# Shaping a minibinder for a DUF5615 protein

The target was a bacterial DUF5615 domain-containing protein, and the sequence used may represent just one domain of it.

Target sequence: MELKFIADVHISPLTVEGLKKSGYNIIRVTDKLSAASSDNEIIQLAYQEQAVIITQDLDFSAIIAQSGLNGPSVVSLRVAHAKPDMITRLLTTVLPLVEVELTEGAIVSIDETEYRIRKLPVKEKSKGIL

The binder was an 83-residue helical miniprotein.

Starting design: QSLEEALREFSERVRKIIKDEGNDFDEFEVRSRLTVQGALYASVIDSEETIEEFVEENSDIFDKYPKIKEVFREVMKYILKNR

The two are predicted to dock like this:
Amino acid sequence: MELKFIADVHISPLTVEGLKKSGYNIIRVTDKLSAASSDNEIIQLAYQEQAVIITQDLDFSAIIAQSGLNGPSVVSLRVAHAKPDMITRLLTTVLPLVEVELTEGAIVSIDETEYRIRKLPVKEKSKGIL
Amino acid sequence: QSLEEALREFSERVRKIIKDEGNDFDEFEVRSRLTVQGALYASVIDSEETIEEFVEENSDIFDKYPKIKEVFREVMKYILKNR
Repeated sequence: MELKFIADVHISPLTVEGLKKSGYNIIRVTDKLSAASSDNEIIQLAYQEQAVIITQDLDFSAIIAQSGLNGPSVVSLRVAHAKPDMITRLLTTVLPLVEVELTEGAIVSIDETEYRIRKLPVKEKSKGIL
Repeated sequence: QSLEEALREFSERVRKIIKDEGNDFDEFEVRSRLTVQGALYASVIDSEETIEEFVEENSDIFDKYPKIKEVFREVMKYILKNR
């Protein structure tokens, strides 16, 4: 199944175009929603579209992690001062490696050092019996 | 062969080495770190000298897994020859 992506406003248009040229099904959030749209509105759109959110904003990951939901999946970028073509390279390298997890529901975090996968729904610590 | 394909191939070879010599936790940690570092710094790895600088800067990993060090050198030299 082919993944669909929604890039938030902080993702460079050059990165979005680079991903489109690489064959990814991706739109910018402003293609469907106003730039003033709330994080919850963007999450609702991604849920309805069965799309993966690509963002530099930690709030999407936090909202989805706390919600107990199985989706939408999130790719969270914490890579400071990278040029758009470097971000495109990073995404085209990492996304195929985590495609199954993004399809099943996951938060994939990418920083300057590594990527990490946190499967959805995010589970609270056990509160009891053991 | 594109740089992205080479970095993914490197990632798969790392997985196999650590599966044979280490554990799944080390496999993921090492693989994800080297994949991200490779993707971010590929344009600065432009000679055999810069390959060795990267190896030295990541000696904590490469000293623990010398086979991964050799695979990294092999892959990066191959990319340099095919530019």

The target site combined a helical stretch, from Met86 to Leu97, with two strands and their connecting loop, from Ile110 to Ile117. All structures and binding effects described here were computed, and none was tested by experiment.

Each mutant was built from, and compared with, the working design, meaning the best one up to that point. Initially this was the starting design, which the model could not place reliably on the target.

## 1. Mutant L7H/R33A/T35Y

L7H/R33A/T35Y gave a predicted loss. It put a polar ring in the binder's first helix, while the second helix lost a positive charge and gained a bulky aromatic group. Neither design had a dependable binding position, so contacts could not explain the difference. The starting design was kept.

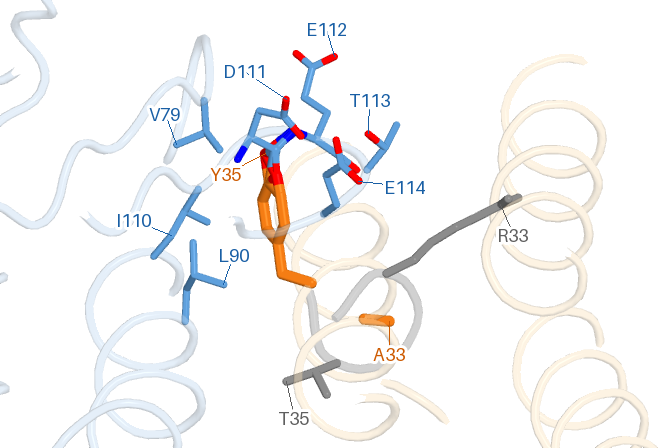
T35Y and R33A are shown near target Leu90 and Ile110 to Glu114, with old side chains in gray, new ones in orange and target residues in blue. Throughout, dashed lines are the polar contacts of just the one model drawn; the text follows the consensus of the predictions, so the two can differ.

## 2. Mutant V36H/A39W/L40K

With V36H/A39W/L40K, predicted affinity fell. These replacements turned a compact, nonpolar patch on the second helix into a bulkier, partly charged one. Such side chains need room or polar partners, but with the placement still uncertain, the cause of the loss stayed open. The mutant was dropped.

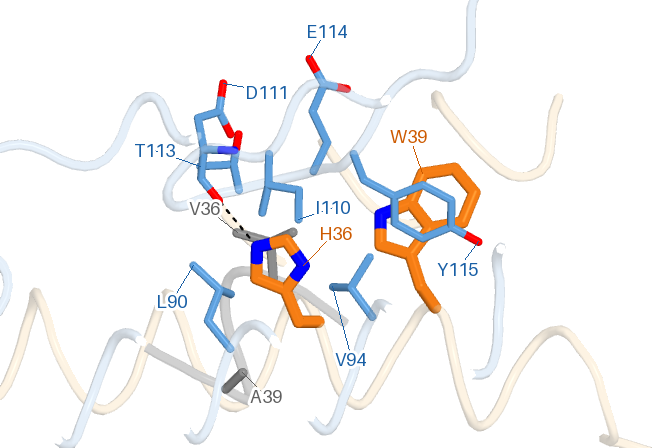
V36H and A39W are shown with target Leu90, Val94 and Tyr115.

## 3. Mutant E4P/L40I

E4P/L40I was less likely to bind, by the model. Proline removed a negative charge near the start of the first helix, and isoleucine moved the branch of side chain 40 closer to the backbone. No reliable interface emerged to distinguish their effects, and neither was retained.

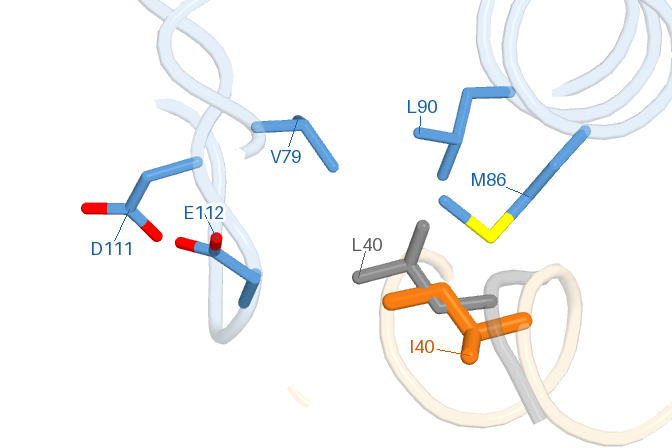
L40I is shown with target Met86, Leu90 and Glu112.

## 4. Mutant F28D/Q37N/L40S

A predicted loss followed F28D/Q37N/L40S. The second helix traded two hydrophobic side chains for small polar ones, and its amide at position 37 was shortened. That left less nonpolar surface to bury, although the unresolved docking made this only a possible explanation. The working design stayed unchanged.

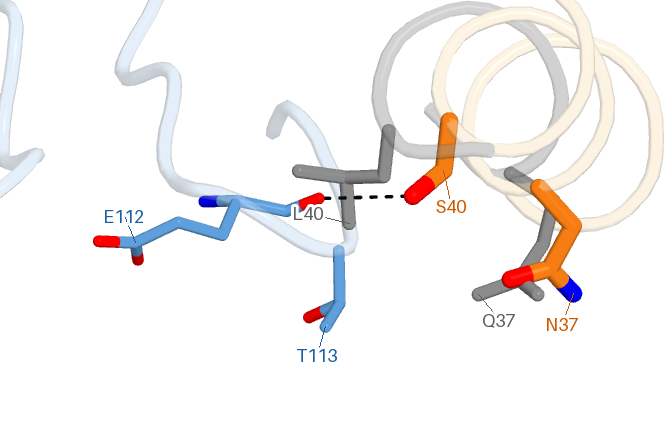
L40S and Q37N are shown near target Glu112 and Thr113, with the old binder superimposed on the new pose.

## 5. Mutant R31Q/Q37T/A39H

Predicted affinity also fell for R31Q/Q37T/A39H. All three replacements lay in the second helix, where they removed a charge, shortened a polar side chain and substituted a ring for a methyl group. There were no trustworthy contacts to interpret, and the mutant was set aside.

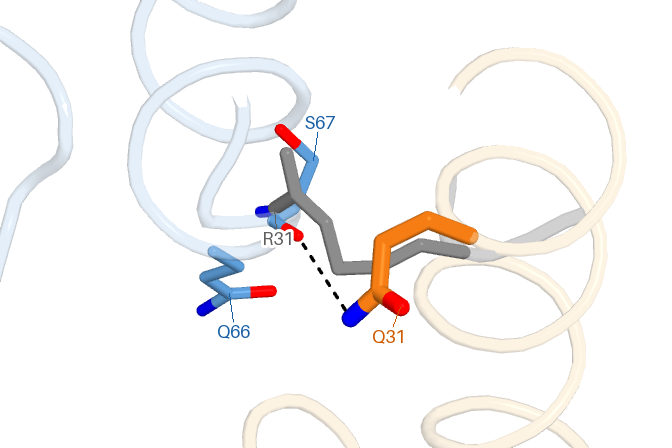
R31Q is shown near target Gln66 and Ser67, with the old binder superimposed on the new pose.

## 6. Mutant L7F/S11G

The model rated L7F/S11G less likely to bind. These positions lay one turn apart on the first helix, so an aromatic ring arrived beside a residue stripped of its side chain. Glycine can loosen a helix, but the uncertain complex could not establish that as the cause. Both replacements were discarded.

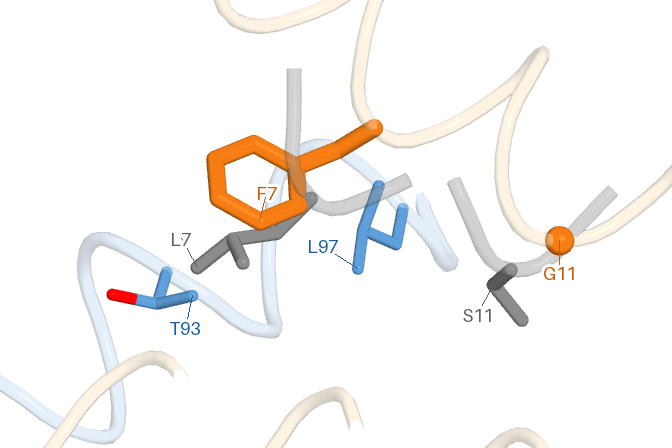
L7F and S11G are shown near target Thr93 and Leu97, with the old binder superimposed on the new pose.

## 7. Mutant S11T/V36P/L40T

S11T/V36P/L40T produced a predicted loss. Proline lacks the backbone NH that helical hydrogen bonding requires, and threonine is only a modest helix former. The second helix may therefore have suffered, though no settled interface was available to check. The starting design remained in place.

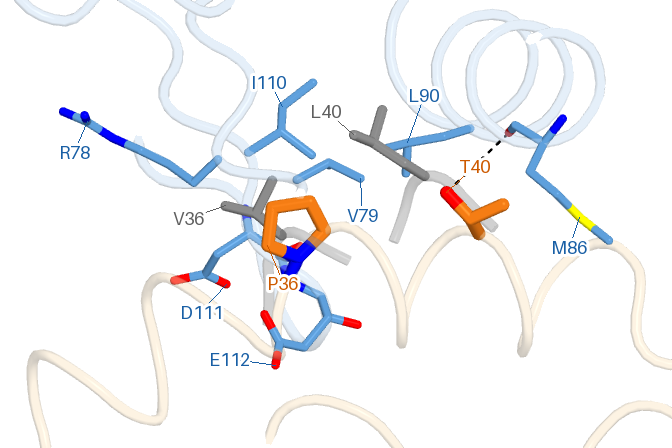
V36P and L40T are shown near target Met86, Leu90 and Glu112, with the old binder superimposed on the new pose.

## 8. Mutant E4L/A39W/A42Q

For E4L/A39W/A42Q, predicted affinity went down. The first helix exchanged an acid for a hydrophobic group, and two alanines in the second helix became much larger residues. The added bulk brought no well-defined complex, leaving the loss unexplained by contacts. The mutant was rejected.

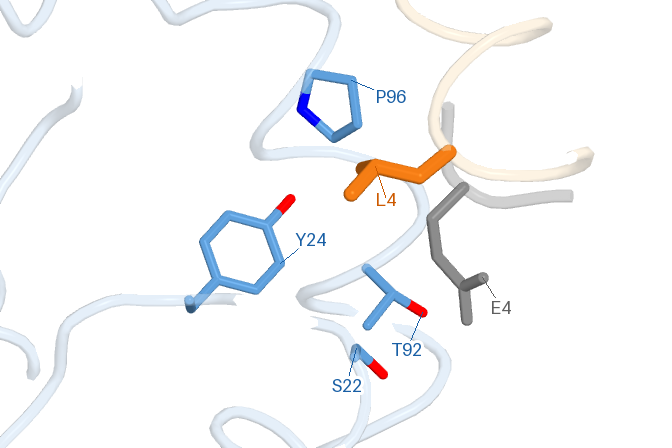
E4L is shown near target Thr92 and Pro96, with the old binder superimposed on the new pose.

## 9. Mutant L7I/A39L/L40I

L7I/A39L/L40I brought a large predicted gain, and the model now placed the binder with confidence. Binder Ile7 rested against target Thr93, Leu39 nestled among target Arg89, Leu90 and Thr93, and Ile40 lay against target Glu112.

Leucine plausibly filled space beyond alanine's reach while fitting better than the tryptophan or histidine tried earlier. Even polar target residues offer carbon surfaces for such packing, including threonine's methyl group and the stems of arginine and glutamate. No replacement could claim the gain alone, and L40I had already appeared in a losing combination. All three entered the working design.

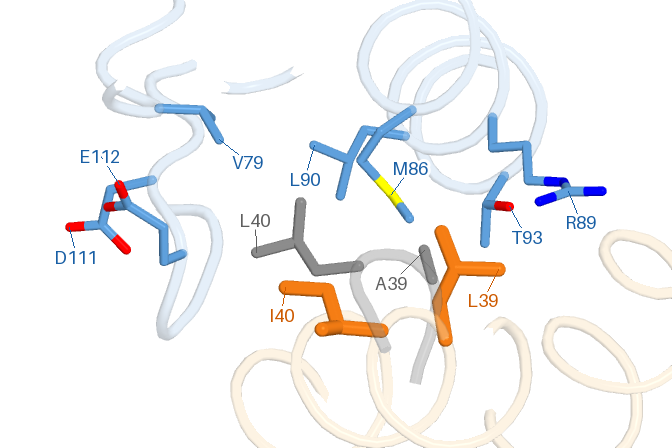
A39L and L40I are shown with target Arg89, Leu90, Thr93 and Glu112.

## 10. Mutant R8N/S11V/Q37N

Predicted affinity fell sharply with R8N/S11V/Q37N. In the working design, binder Arg8 hydrogen-bonded to the backbone of target Thr92 and lay across Thr93, Pro96 and Leu97. Binder Gln37 bonded to the backbone of target Thr113, while Ser11 only grazed target Leu97.

The mutant no longer docked reliably. Asparagine is shorter than either arginine or glutamine, so both backbone partners may have been out of reach. The replacements were dropped.

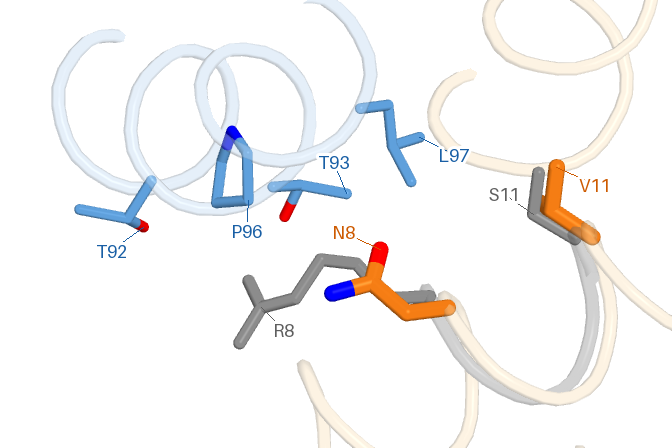
R8N and S11V are shown near target Thr92, Thr93, Pro96 and Leu97, with the mutant overlaid on the earlier pose.

## 11. Mutant E4W/R8S/V36N

E4W/R8S/V36N was far less likely to bind, by the model. Binder Glu4 had formed a salt bridge with target Arg89, and Val36 had fitted against target Glu112, Thr113 and Glu114. Tryptophan could not supply the charge, serine lacked the reach of Arg8, and asparagine made a nonpolar contact polar. Any of these could explain why the binder's placement became uncertain, and none was kept.

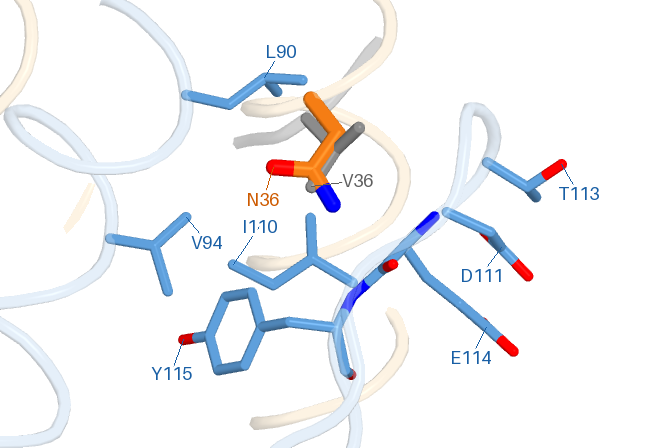
V36N is shown near target Leu90, Thr113, Glu114 and Tyr115, with the mutant overlaid on the earlier pose.

## 12. Mutant I7L/F28R/D60K

A large predicted loss accompanied I7L/F28R/D60K. Binder Ile7 had touched target Thr93, and Phe28 had covered target Tyr115, Arg116 and Ile117. Asp60, in the binder's third helix, had made no persistent target contact.

The mutant lacked a credible docking position. Arginine at 28 may have been repelled by target Arg116, or restoring leucine at 7 may have spoiled the fit, but the effects were not separated. The working design stood.

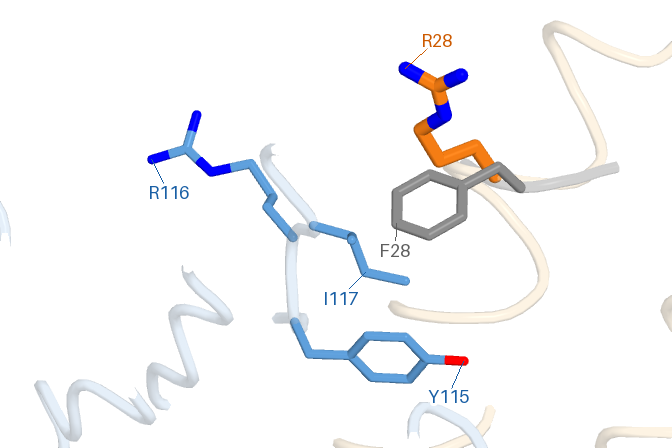
F28R is shown with target Tyr115, Arg116 and Ile117.

## 13. Mutant F28Q/S32G

With F28Q/S32G, predicted affinity rose substantially. Binder Gln28 kept phenylalanine's contacts with target Tyr115 and Ile117, gave up the one with Arg116, and added a hydrogen bond to the Tyr115 backbone. Binder Ser32 had already bonded to that backbone, but Gly32 did so through its own main chain.

Removing the serine side chain probably let the second helix approach the strand more closely, while glutamine offered a neutral polar partner. Consistent with a snugger fit, binder Val36 gained contact with target Tyr115, and Ser11 settled against target Leu97. The two replacements shared the credit and joined the working design.

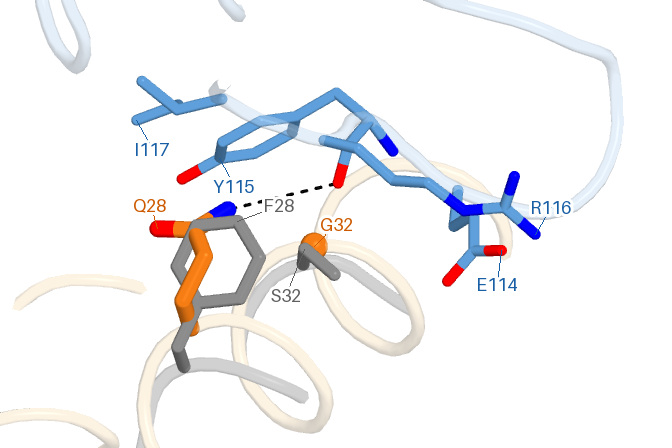
F28Q and S32G are shown with target Glu114 to Ile117.

## 14. Mutant R33I/V36P/L39N

R33I/V36P/L39N caused a large predicted loss. Binder Arg33 had merely brushed target Thr113 and Glu114. Val36, however, had linked target Leu90 with the stretch from Glu112 to Tyr115, and Leu39 had sat against the target helix. Proline probably distorted the binder's second helix, and asparagine was likely a poor partner for Leu90. The model could no longer position the binder, and the mutant was discarded.

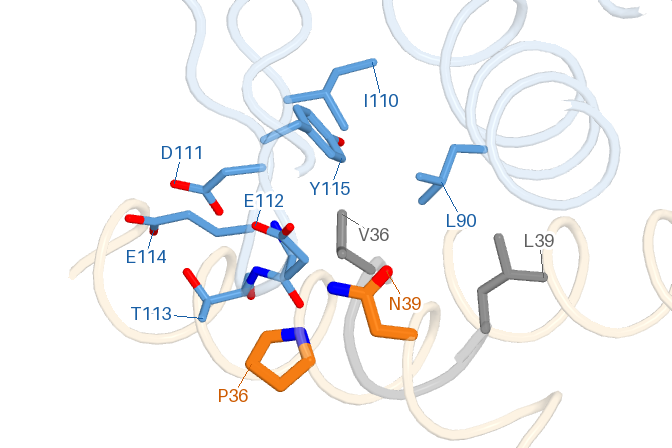
V36P and L39N are shown near target Leu90 and Glu112 to Tyr115, with the mutant overlaid on the earlier pose.

## 15. Mutant E4P/R8I/E21N

The model judged E4P/R8I/E21N much less likely to bind, although it still docked. Binder Pro4 touched target Thr93 but lost the salt bridge to Arg89. Ile8 retained target Thr93 and Pro96, yet lost Leu97 and the hydrogen bond to Thr92. Position 21 had no lasting target contact in either design.

Elsewhere, binder Glu12 reached target Leu97, but Leu3 slipped off target Arg89 and Gln28 lost its packing against target Tyr115. Nonpolar contact apparently could not compensate for the missing polar anchors. The working design was retained.

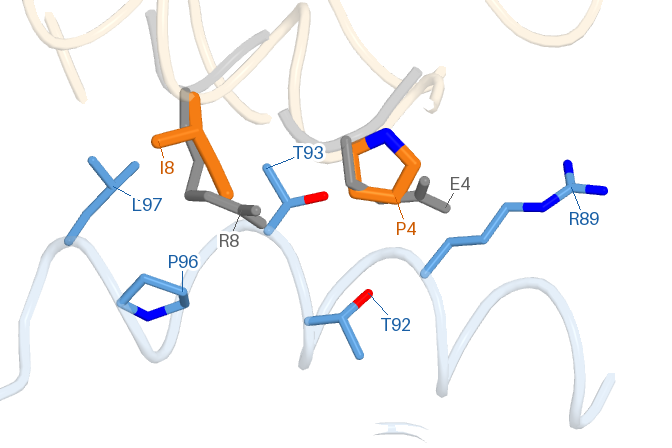
R8I and E4P are shown with target Arg89, Thr92, Thr93, Pro96 and Leu97.

## 16. Mutant R8Q/T35Y/V36M

Predicted affinity dropped steeply for R8Q/T35Y/V36M, and no dependable complex remained. Glutamine may have been too short to reproduce the bond from binder Arg8 to target Thr92. Binder Thr35 and Val36 had both rested against target Tyr115, so larger side chains there may have prevented close approach. The replacements were not adopted.

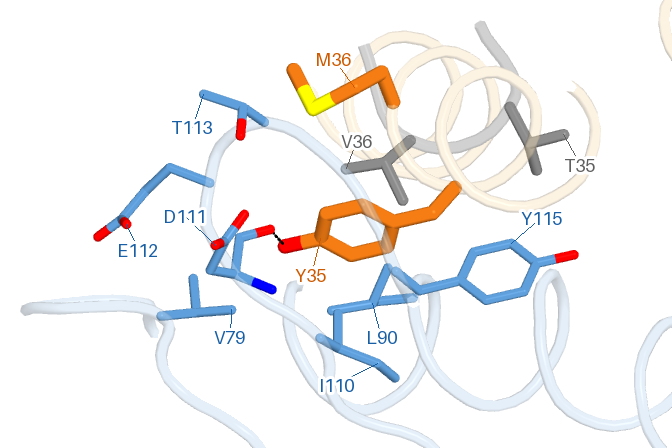
V36M and T35Y are shown with target Leu90, Glu112, Thr113 and Tyr115.

## What the target asked of a binder

The best design was mutant 13, carrying L7I/F28Q/S32G/A39L/L40I. It showed a large predicted gain over the start and a confidently modelled interface.

Final design: QSLEEAIREFSERVRKIIKDEGNDFDEQEVRGRLTVQGLIYASVIDSEETIEEFVEENSDIFDKYPKIKEVFREVMKYILKNR

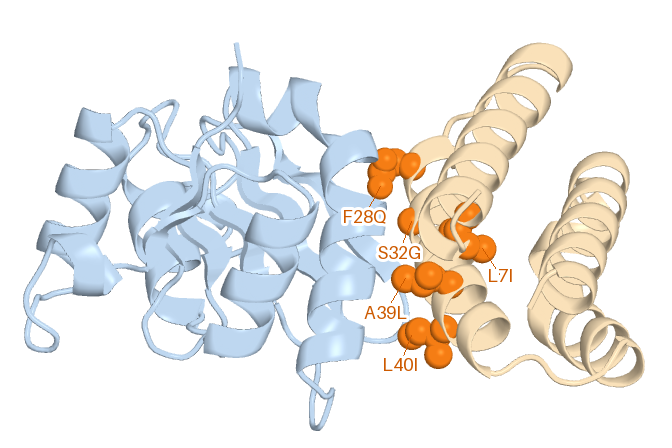
The final complex is shown with the target in pale blue, the binder in pale orange and side chains that differ from the start as orange spheres.

Along the target helix, the predictions favored medium-sized aliphatic side chains at binder positions 7 and 39, flanked by long charged ones. Binder Glu4 paired with target Arg89, which Leu3 also touched, and Arg8 reached the Thr92 backbone. A small serine at 11 met target Leu97.

Along the target strand and loop, they favored close approach and hydrogen bonds to the backbone. Binder Gln28 and Gly32 engaged target Tyr115, and Gln37 engaged Thr113. Compact side chains at Thr35, Val36 and Ile40 completed the packing.

The predictions argued against shortening binder Arg8 or Gln37, removing the charge at 4, or placing a charge at 28. They also disfavored rings at 7, 35 and 39, polar groups at 36, 39 and 40, and proline or extra bulk at 36. Because every mutant combined several replacements, these preferences remained inferences about individual positions.